The starting design was a 73-residue minibinder that laid two helices against the N-terminal Rossmann domain of ketol-acid reductoisomerase (KARI) from Helicobacter pylori. All structures and binding effects described here were computed, and none was measured.

Target sequence: LPVYYDKDIDLGVIQSLQVGIIGYGAQGEAQALNLRDSKVKVRIGLYQGSLSVSKAKKEGFEVLGVKELVQQSDVIMALLPDELHKEVLEKEVIPFLKEGQIVGFAHGFSVHFNQVVLPKGVGAILVAPKGPGSALREEYLKNRGLYHLIAIEQESSKNNAKAVALSYAKAMGGGRMGVLKT

Starting design: DREARRRRYRRRMRKYARGVLRLIEEAREEIIEARERGEEPSPELIFIYIMEIQEFIRLIRAMIIYEIGYALQ

Modelled complex:
């Protein structure tokens, strides 16, 4: 059974890239905090007027509009509510993507990725912690982690999508428990 | 094109589902091998097996919901 652990994963891969997280709910907050604690460069993308803006800023994150975030990130993790997912991706993300970038999804991969068409040369990955955001954060702080499932659905023309997915999962604490690749 | 979108959905779901099934089969093989050696499979291996089966069930549900929505349009 191919399980990747911390020793199998190069954390430097994701640390060398700019990560943008779209959304700051329970999952978005937990991922952002874990990534930053793992020395990953993270910015948050939110709609104008979102109540989450003040929370993200209070916790020390730079907050951008979604379009600006996409234009300034190497890896974009879409952690949107299901009801907004297709509209935001098609209107605010996809038109501004460039070759070499990677778009990632966590939960709802089968719904979210399958509703859109990403440009050729843009990677598409799943990085799914197997638990809620509160557990993802709490286990990280205890020097533990959750299992993560990863999948590679489209290759990036510049960045190795598998290496990025593994490194992202490690930065969230997944390599402590195990990262499974489909 | 409505049918093109359905074909893309089905292709992507089959690819992902096949990956999940491979993990289930590999976990099952390791469980069988451990028992053939007279050993207990580890709790970690059992958890992975169950977790991947649960993921497969979620995929089946998602595909059913999608097909119902497609038929109603």
């Amino acid at each position: 059974l191919p399980v990747y652990y911390d020793k199998d994963i190069d954390l430097g891969v994701i640390q060398s890239l700019q990560v943008g997280i779209i959304g700051y709910g329970a999952q978005g907050e937990a991922q952002a905090l874990n990534l930053r604690d793992s020395k990953v460069k993270v910015r948050i993308g939110l709609y104008q007027g979102s109540l989450s803006v003040s929370k993200a800023k209070k916790e020390g994150f730079e907050v951008l509009g979604v379009k600006e975030l996409v234009q300034q990130s190497d890896v974009i993790m879409a952690l949107l509510p299901d009801e907004l997912h297709k509209e935001v991706l098609e209107k605010e993300v996809i038109p501004f993507l460039k070759e070499g970038q990677i778009v990632g999804f966590a939960h709802g991969f089968s719904v979210h990725f399958n509703q859109v068409v990403l440009p050729k040369g843009v990677g598409a990955i799943l990085v799914a912690p197997k638990g809620p955001g509160s557990a993802l954060r709490e286990e990280y702080l205890k020097n533990r982690g959750l299992y993560h499932l990863i999948a590679i659905e489209q290759e990036s023309s510049k960045n190795n999508a598998k290496a990025v997915a593994l490194s992202y999962a490690k930065a969230m604490g997944g390599g402590r428990m195990g990262v499974l690749k489909t | 094109d409505r049918e093109a979108r359905r074909r893309r959905y089905r292709r992507r779901m089959r690819k992902y589902a096949r990956g999940v099934l491979r993990l289930i089969e590999e976990a099952r093989e390791e469980i069988i091998e451990a028992r053939e050696r007279g050993e207990e499979p580890s709790p970690e291996l059992i958890f992975i097996y169950i977790m991947e089966i649960q993921e497969f069930i979620r995929l089946i549900r998602a595909m059913i919901i999608y097909e119902i929505g497609y038929a109603l349009q």

On the binder's first helix, Y9, R12 and M13 gathered around target N114, K15 formed a salt bridge with target E153, and Y16 lay on a largely nonpolar surface including target F109, L126 and L149. Farther along, binder L23, E26, A27 and E30 covered the start of the target chain. On the second helix, F47, I48 and M51 leaned on target Y147, while E55 paired with target K130. Each step mutated the parent sequence, meaning the best design up to that point.

In the first step, E44H/F47E/R61M was predicted to weaken binding. The binder shifted to a different pose, in which H44 met target L146 and position 47 lost its hold on target Y147. Position 61 made no lasting contact as either arginine or methionine. With the whole pose altered, no single mutation could be blamed, and the starting design remained the parent sequence.

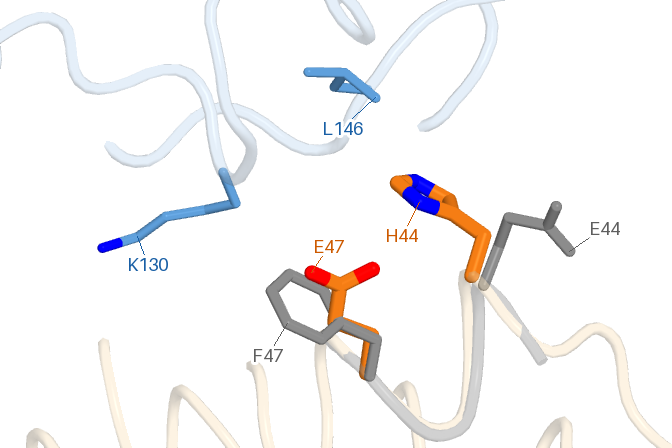
E44H and F47E are shown near target K130 and L146, with the old binder laid onto the new pose, old side chains in gray, new ones in orange and target residues in blue. Dashes in these pictures mark polar contacts in a single prediction; the description keeps to bonds found in a majority of the models.

The K15R variant was expected to bind about as tightly as the parent sequence. Lysine and arginine both offer a positive charge on a long side chain, and either one bridged from the first helix to target E153. The mutation was not kept.

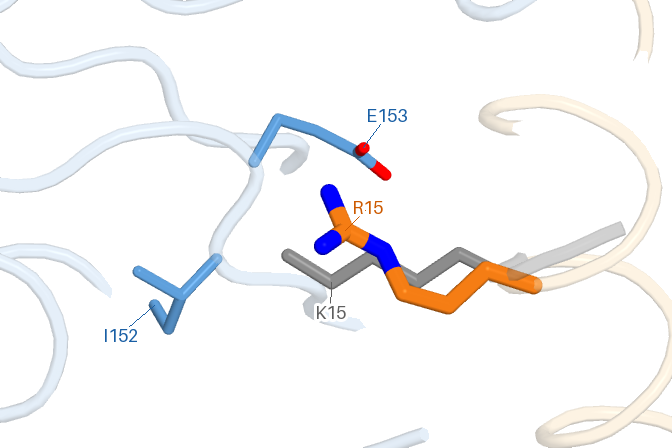
K15R is shown with target I152 and E153.

E30F/F47V/M51D likely made the design a far looser binder. In the parent sequence, E30 had hydrogen-bonded to the backbone of target L1, and F47 and M51 had rested on target Y147. The variant could not be placed reliably, so its contacts were unknown. Removing a hydrogen-bonding group, shrinking an aromatic side chain and charging a nonpolar position could each have contributed. All three mutations were dropped.

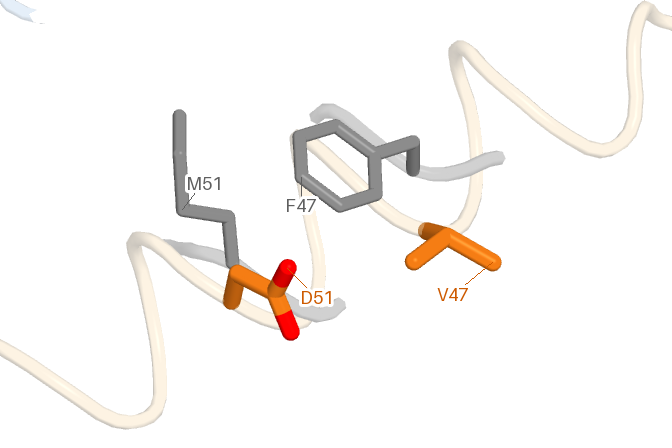
M51D and F47V are shown with the old binder laid onto the new pose and no target residue near enough to draw.

Between L59I and the parent sequence, the predicted advantage went to the variant. The leucine, on the second helix, had only grazed target S110, and the isoleucine made no persistent contact, so the local contacts did not explain the gain. Elsewhere, binder Y9 reached target Q115 and binder E52 formed a salt bridge with target K130, perhaps through a small adjustment in helix packing. L59I was carried forward.

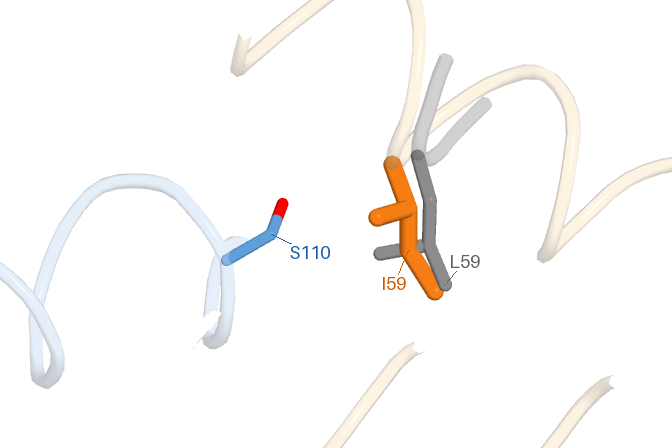
L59I is shown with target S110.

The Y9Q/Y16L/I48V variant was predicted to bind far less strongly. Binder Y9 had lain against target N114 and Q115, Y16 against target F109, L126, L149 and A151, and I48 against target L1, Y147 and L180. No dependable pose emerged for the variant, which was discarded. Each replacement was smaller than the original, suggesting that too much packing surface had been lost, although the share of each was unresolved.

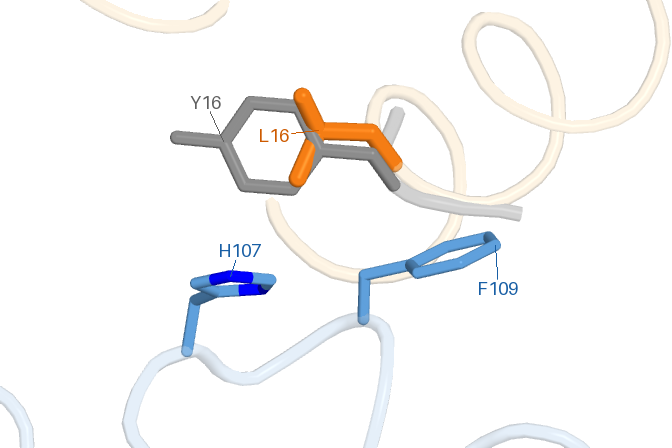
Y16L is shown with target H107 and F109, the old binder superimposed on the new pose.

For E55W, the computed verdict was a probable loss in affinity. The tryptophan spread from the second helix over target F109, A128, K130 and L149, but it gave up the glutamate's salt bridge to K130. Binder Y16 and I48 also lost some packing. A complementary charge apparently served this site better than a broad ring did, and E55 stayed.

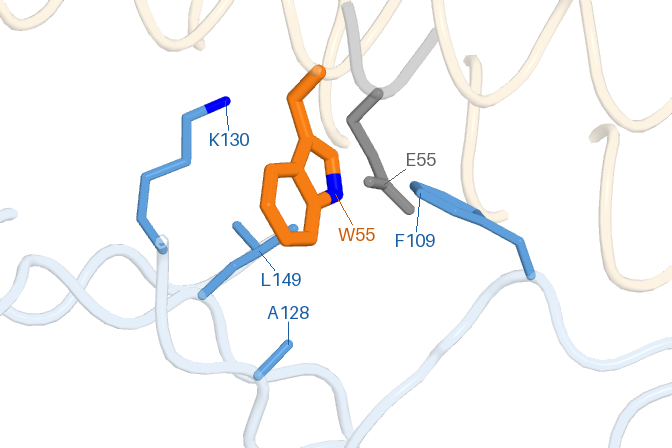
E55W is shown with target F109, A128, K130 and L149.

E26K/L45V/E52V was predicted to strengthen binding greatly. Binder K26 settled against target P2, and V45 against target L1, where the old side chains had made only glancing contact. Position 52 surrendered its salt bridge to target K130 and most of its contact with target L149, while binder R8 gained a hydrogen bond to the backbone of target Q115. A closer fit at the start of the target chain may have helped, as may the removal of a carboxylate from beside a leucine. The effects could not be separated, and all three mutations joined L59I in the parent sequence.

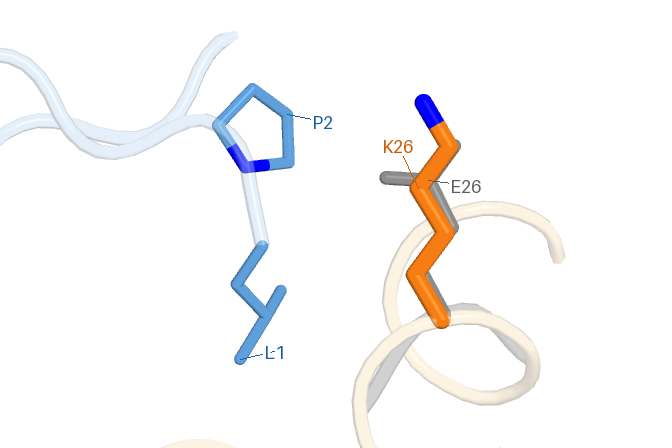
E26K is shown with target L1 and P2.

One would have expected K15R/F47E/I59A to bind about as tightly as this new parent sequence. R15 preserved the salt bridge to target E153, E47 stayed against target Y147 and added a hydrogen bond to it, and A59 brushed target F109. Binder I48, meanwhile, slipped off target L180. Gains and losses may have cancelled, and the mutations were not retained.

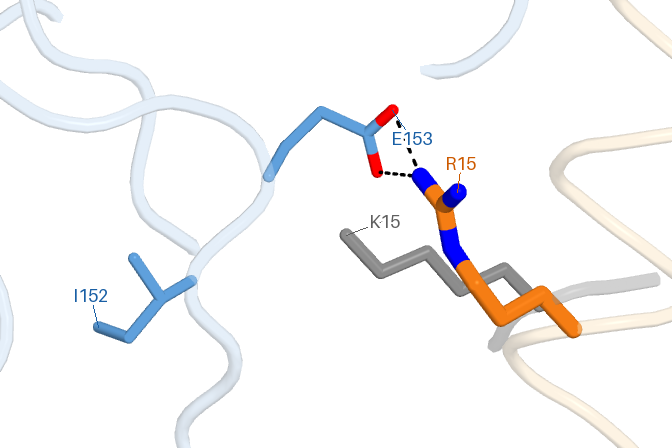
K15R is shown beside target I152 and E153.

Y66S likely made the binder neither tighter nor looser. The tyrosine, late in the second helix, had touched target V111, whereas the serine held no regular contact. That packing seemed dispensable, or was offset by small changes elsewhere, such as binder M51 reaching target L149. The parent sequence kept Y66.

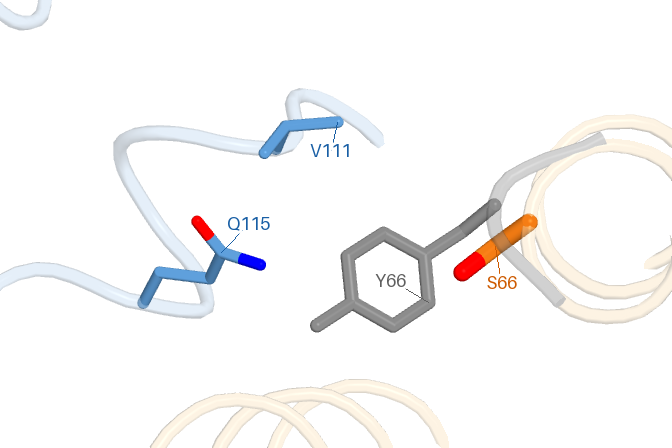
Y66S is shown with target V111 and Q115.

E44H alone against the parent sequence was a predicted tie. The histidine hydrogen-bonded to target Y147, which the glutamate had scarcely reached, but binder F47 lost its contact with the same ring. One interaction with this tyrosine appeared to have been traded for another, and the mutation was set aside.

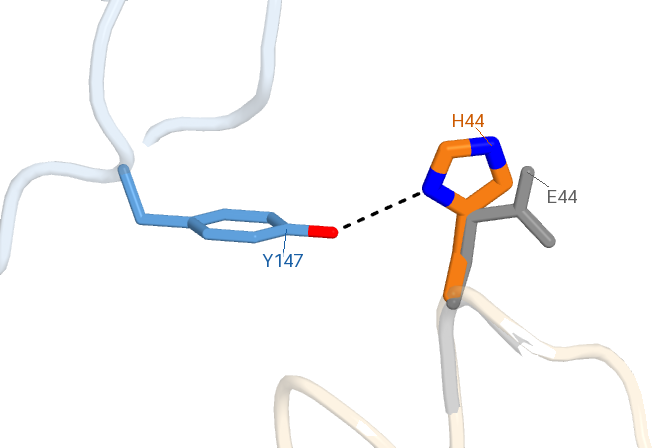
E44H is shown with target Y147.

The R8I/M13F/G19Q/Y66H variant was modelled as binding less strongly. Isoleucine at position 8 could not supply the arginine's hydrogen bond to the backbone of target Q115. F13 stayed on target N114 but exchanged F109 for S110, Q19 pressed on target T182, and H66 left target V111. The lost hydrogen bond and the altered fit at position 13 were plausible causes, though neither was isolated. None of the mutations was kept.

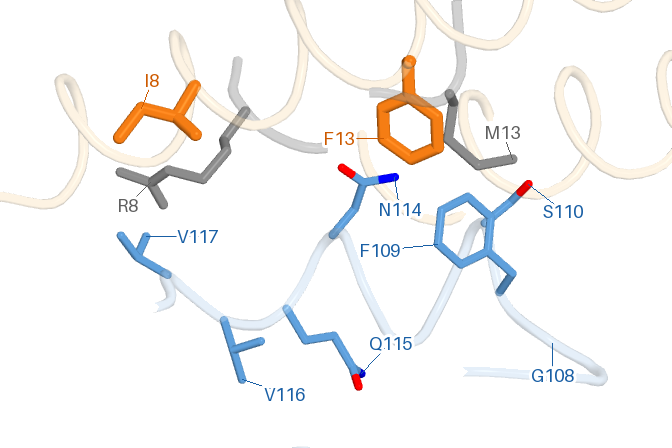
M13F and R8I are shown with target residues including F109, S110, N114, Q115 and V117.

M13Y by itself read as a probable loss in predicted affinity. The tyrosine kept the methionine's contacts with target F109 and N114 and even added a hydrogen bond to the F109 backbone. However, binder R5 and R8 both let go of target Q115. The rigid ring may have nudged the first helix away where a flexible methionine had fitted, and M13 was retained.

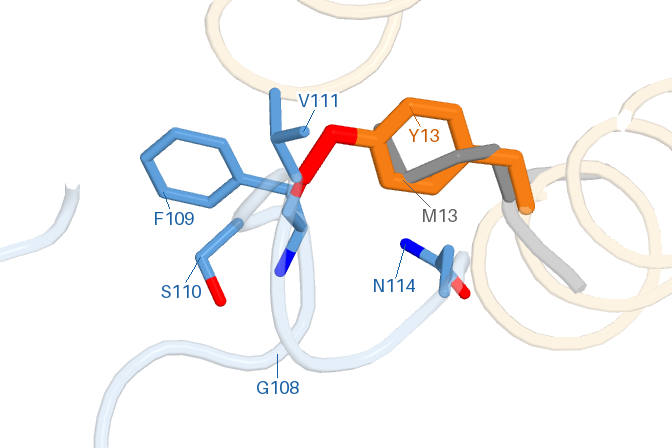
M13Y is shown with target G108, F109, S110, V111 and N114.

K15R/E44H/F47E/V52L was predicted to strengthen binding slightly. H44 hydrogen-bonded to target Y5, Y147 and the backbone of M177, and E47 both lay against target Y147 and hydrogen-bonded to it. R15 maintained the bridge to target E153, while L52, like the valine before it, only skimmed target L149. Because E44H alone had brought no gain, the polar pair at 44 and 47 may have worked together, but the same pair had appeared in the unfavorable first step, so any benefit depended on the surrounding sequence. All four mutations were carried forward.

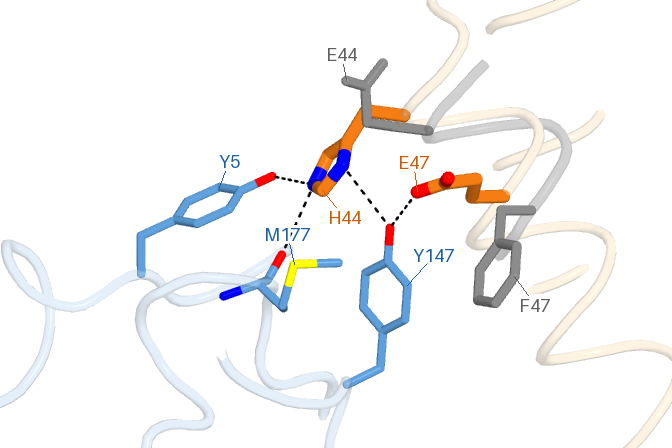
E44H and F47E are shown with target Y5, Y147 and M177.

The R8S/M13W/A27I variant was expected to bind far more weakly than the updated parent sequence. The binder adopted another pose, with S8 detached from target Q115 and V117, W13 on target F109, S110 and F113 but off N114, and position 27 moved from target L1 to Y147. The result agreed with the earlier signs that position 13 tolerated rings poorly, although the other mutations could have mattered as much. The variant was dropped.

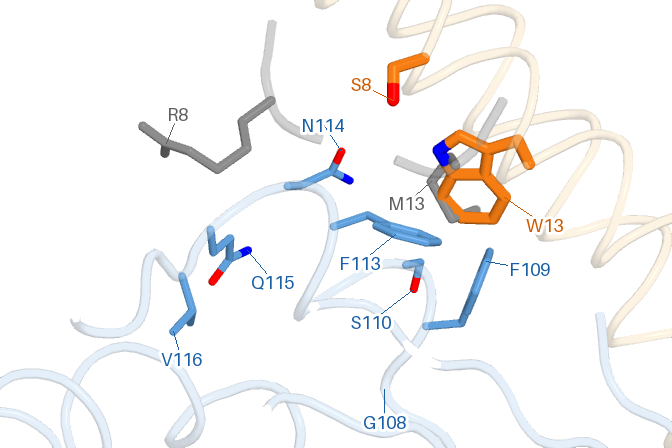
M13W and R8S are shown with target residues including F109, S110, F113, N114 and Q115.

Y9N/Y16H/E30H/E47L likely produced a much looser binder. N9 held on to target Q115 but lost V111 and N114. H16 turned from target G108, L126 and T182 to hydrogen-bond with H112 and E153. H30 preserved the contacts with target L1, whereas L47 lost the hydrogen bond to target Y147. The new polar contacts seemed a poor exchange for the packing of the two binder tyrosines, though position 47 may have shared in the loss. The parent sequence stood.

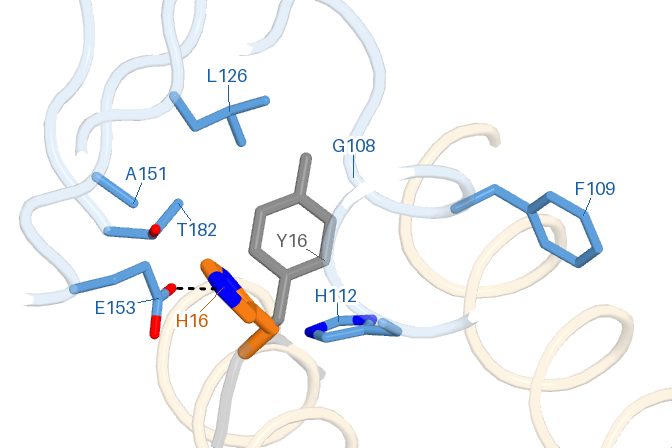
Y16H is shown with target residues including G108, H112, L126, E153 and T182.

The best design overall came from the thirteenth step and differed from the start by K15R/E26K/E44H/L45V/F47E/E52L/L59I. It was predicted to bind far better than the starting design, through a confidently modelled interface.

Final design: DREARRRRYRRRMRRYARGVLRLIEKAREEIIEARERGEEPSPHVIEIYIMLIQEFIRIIRAMIIYEIGYALQ

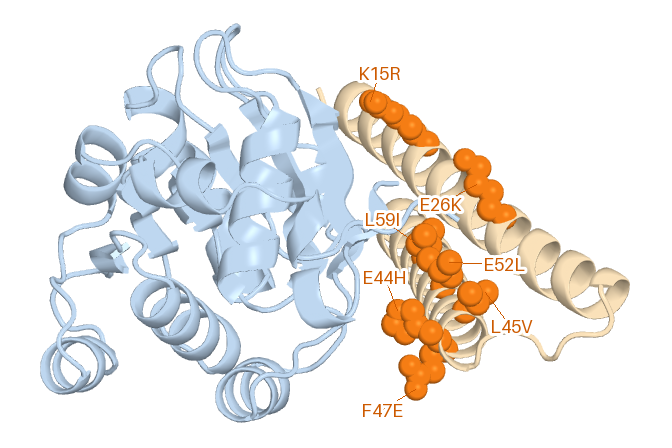
The final complex is shown with the target in pale blue, the binder in pale orange and the side chains that differ from the start as orange spheres.

Taken together, the predictions favored a first helix with large aromatic side chains at 9 and 16, the former near target V111, N114 and Q115 and the latter near target L126 and T182. Between them, a flexible methionine at 13 suited the space beside target F109. Arginines at 8 and 12 supplied hydrogen bonds to the target backbone, and either lysine or arginine at 15 answered target E153. Binder L23, K26, A27, E30 and I48 enclosed target L1 and P2. The largest gain came with lysine at 26, valine at 45 and a nonpolar residue at 52, introduced together.

On the second helix, the predictions favored glutamate at 55 opposite target K130, nonpolar bulk at 48 and 51 against target Y147, and isoleucine over leucine at 59, for reasons the contacts left unclear. Hydrogen-bonding side chains at 44 and 47 suited target Y147 in the final sequence, with at most a slight benefit. The changes to avoid were rings at 13, tryptophan at 55, and combinations that shrank both Y9 and Y16, removed R8 or placed aspartate at 51. Added contacts at a mutated position were a poor guide to predicted affinity when existing ones were lost in exchange.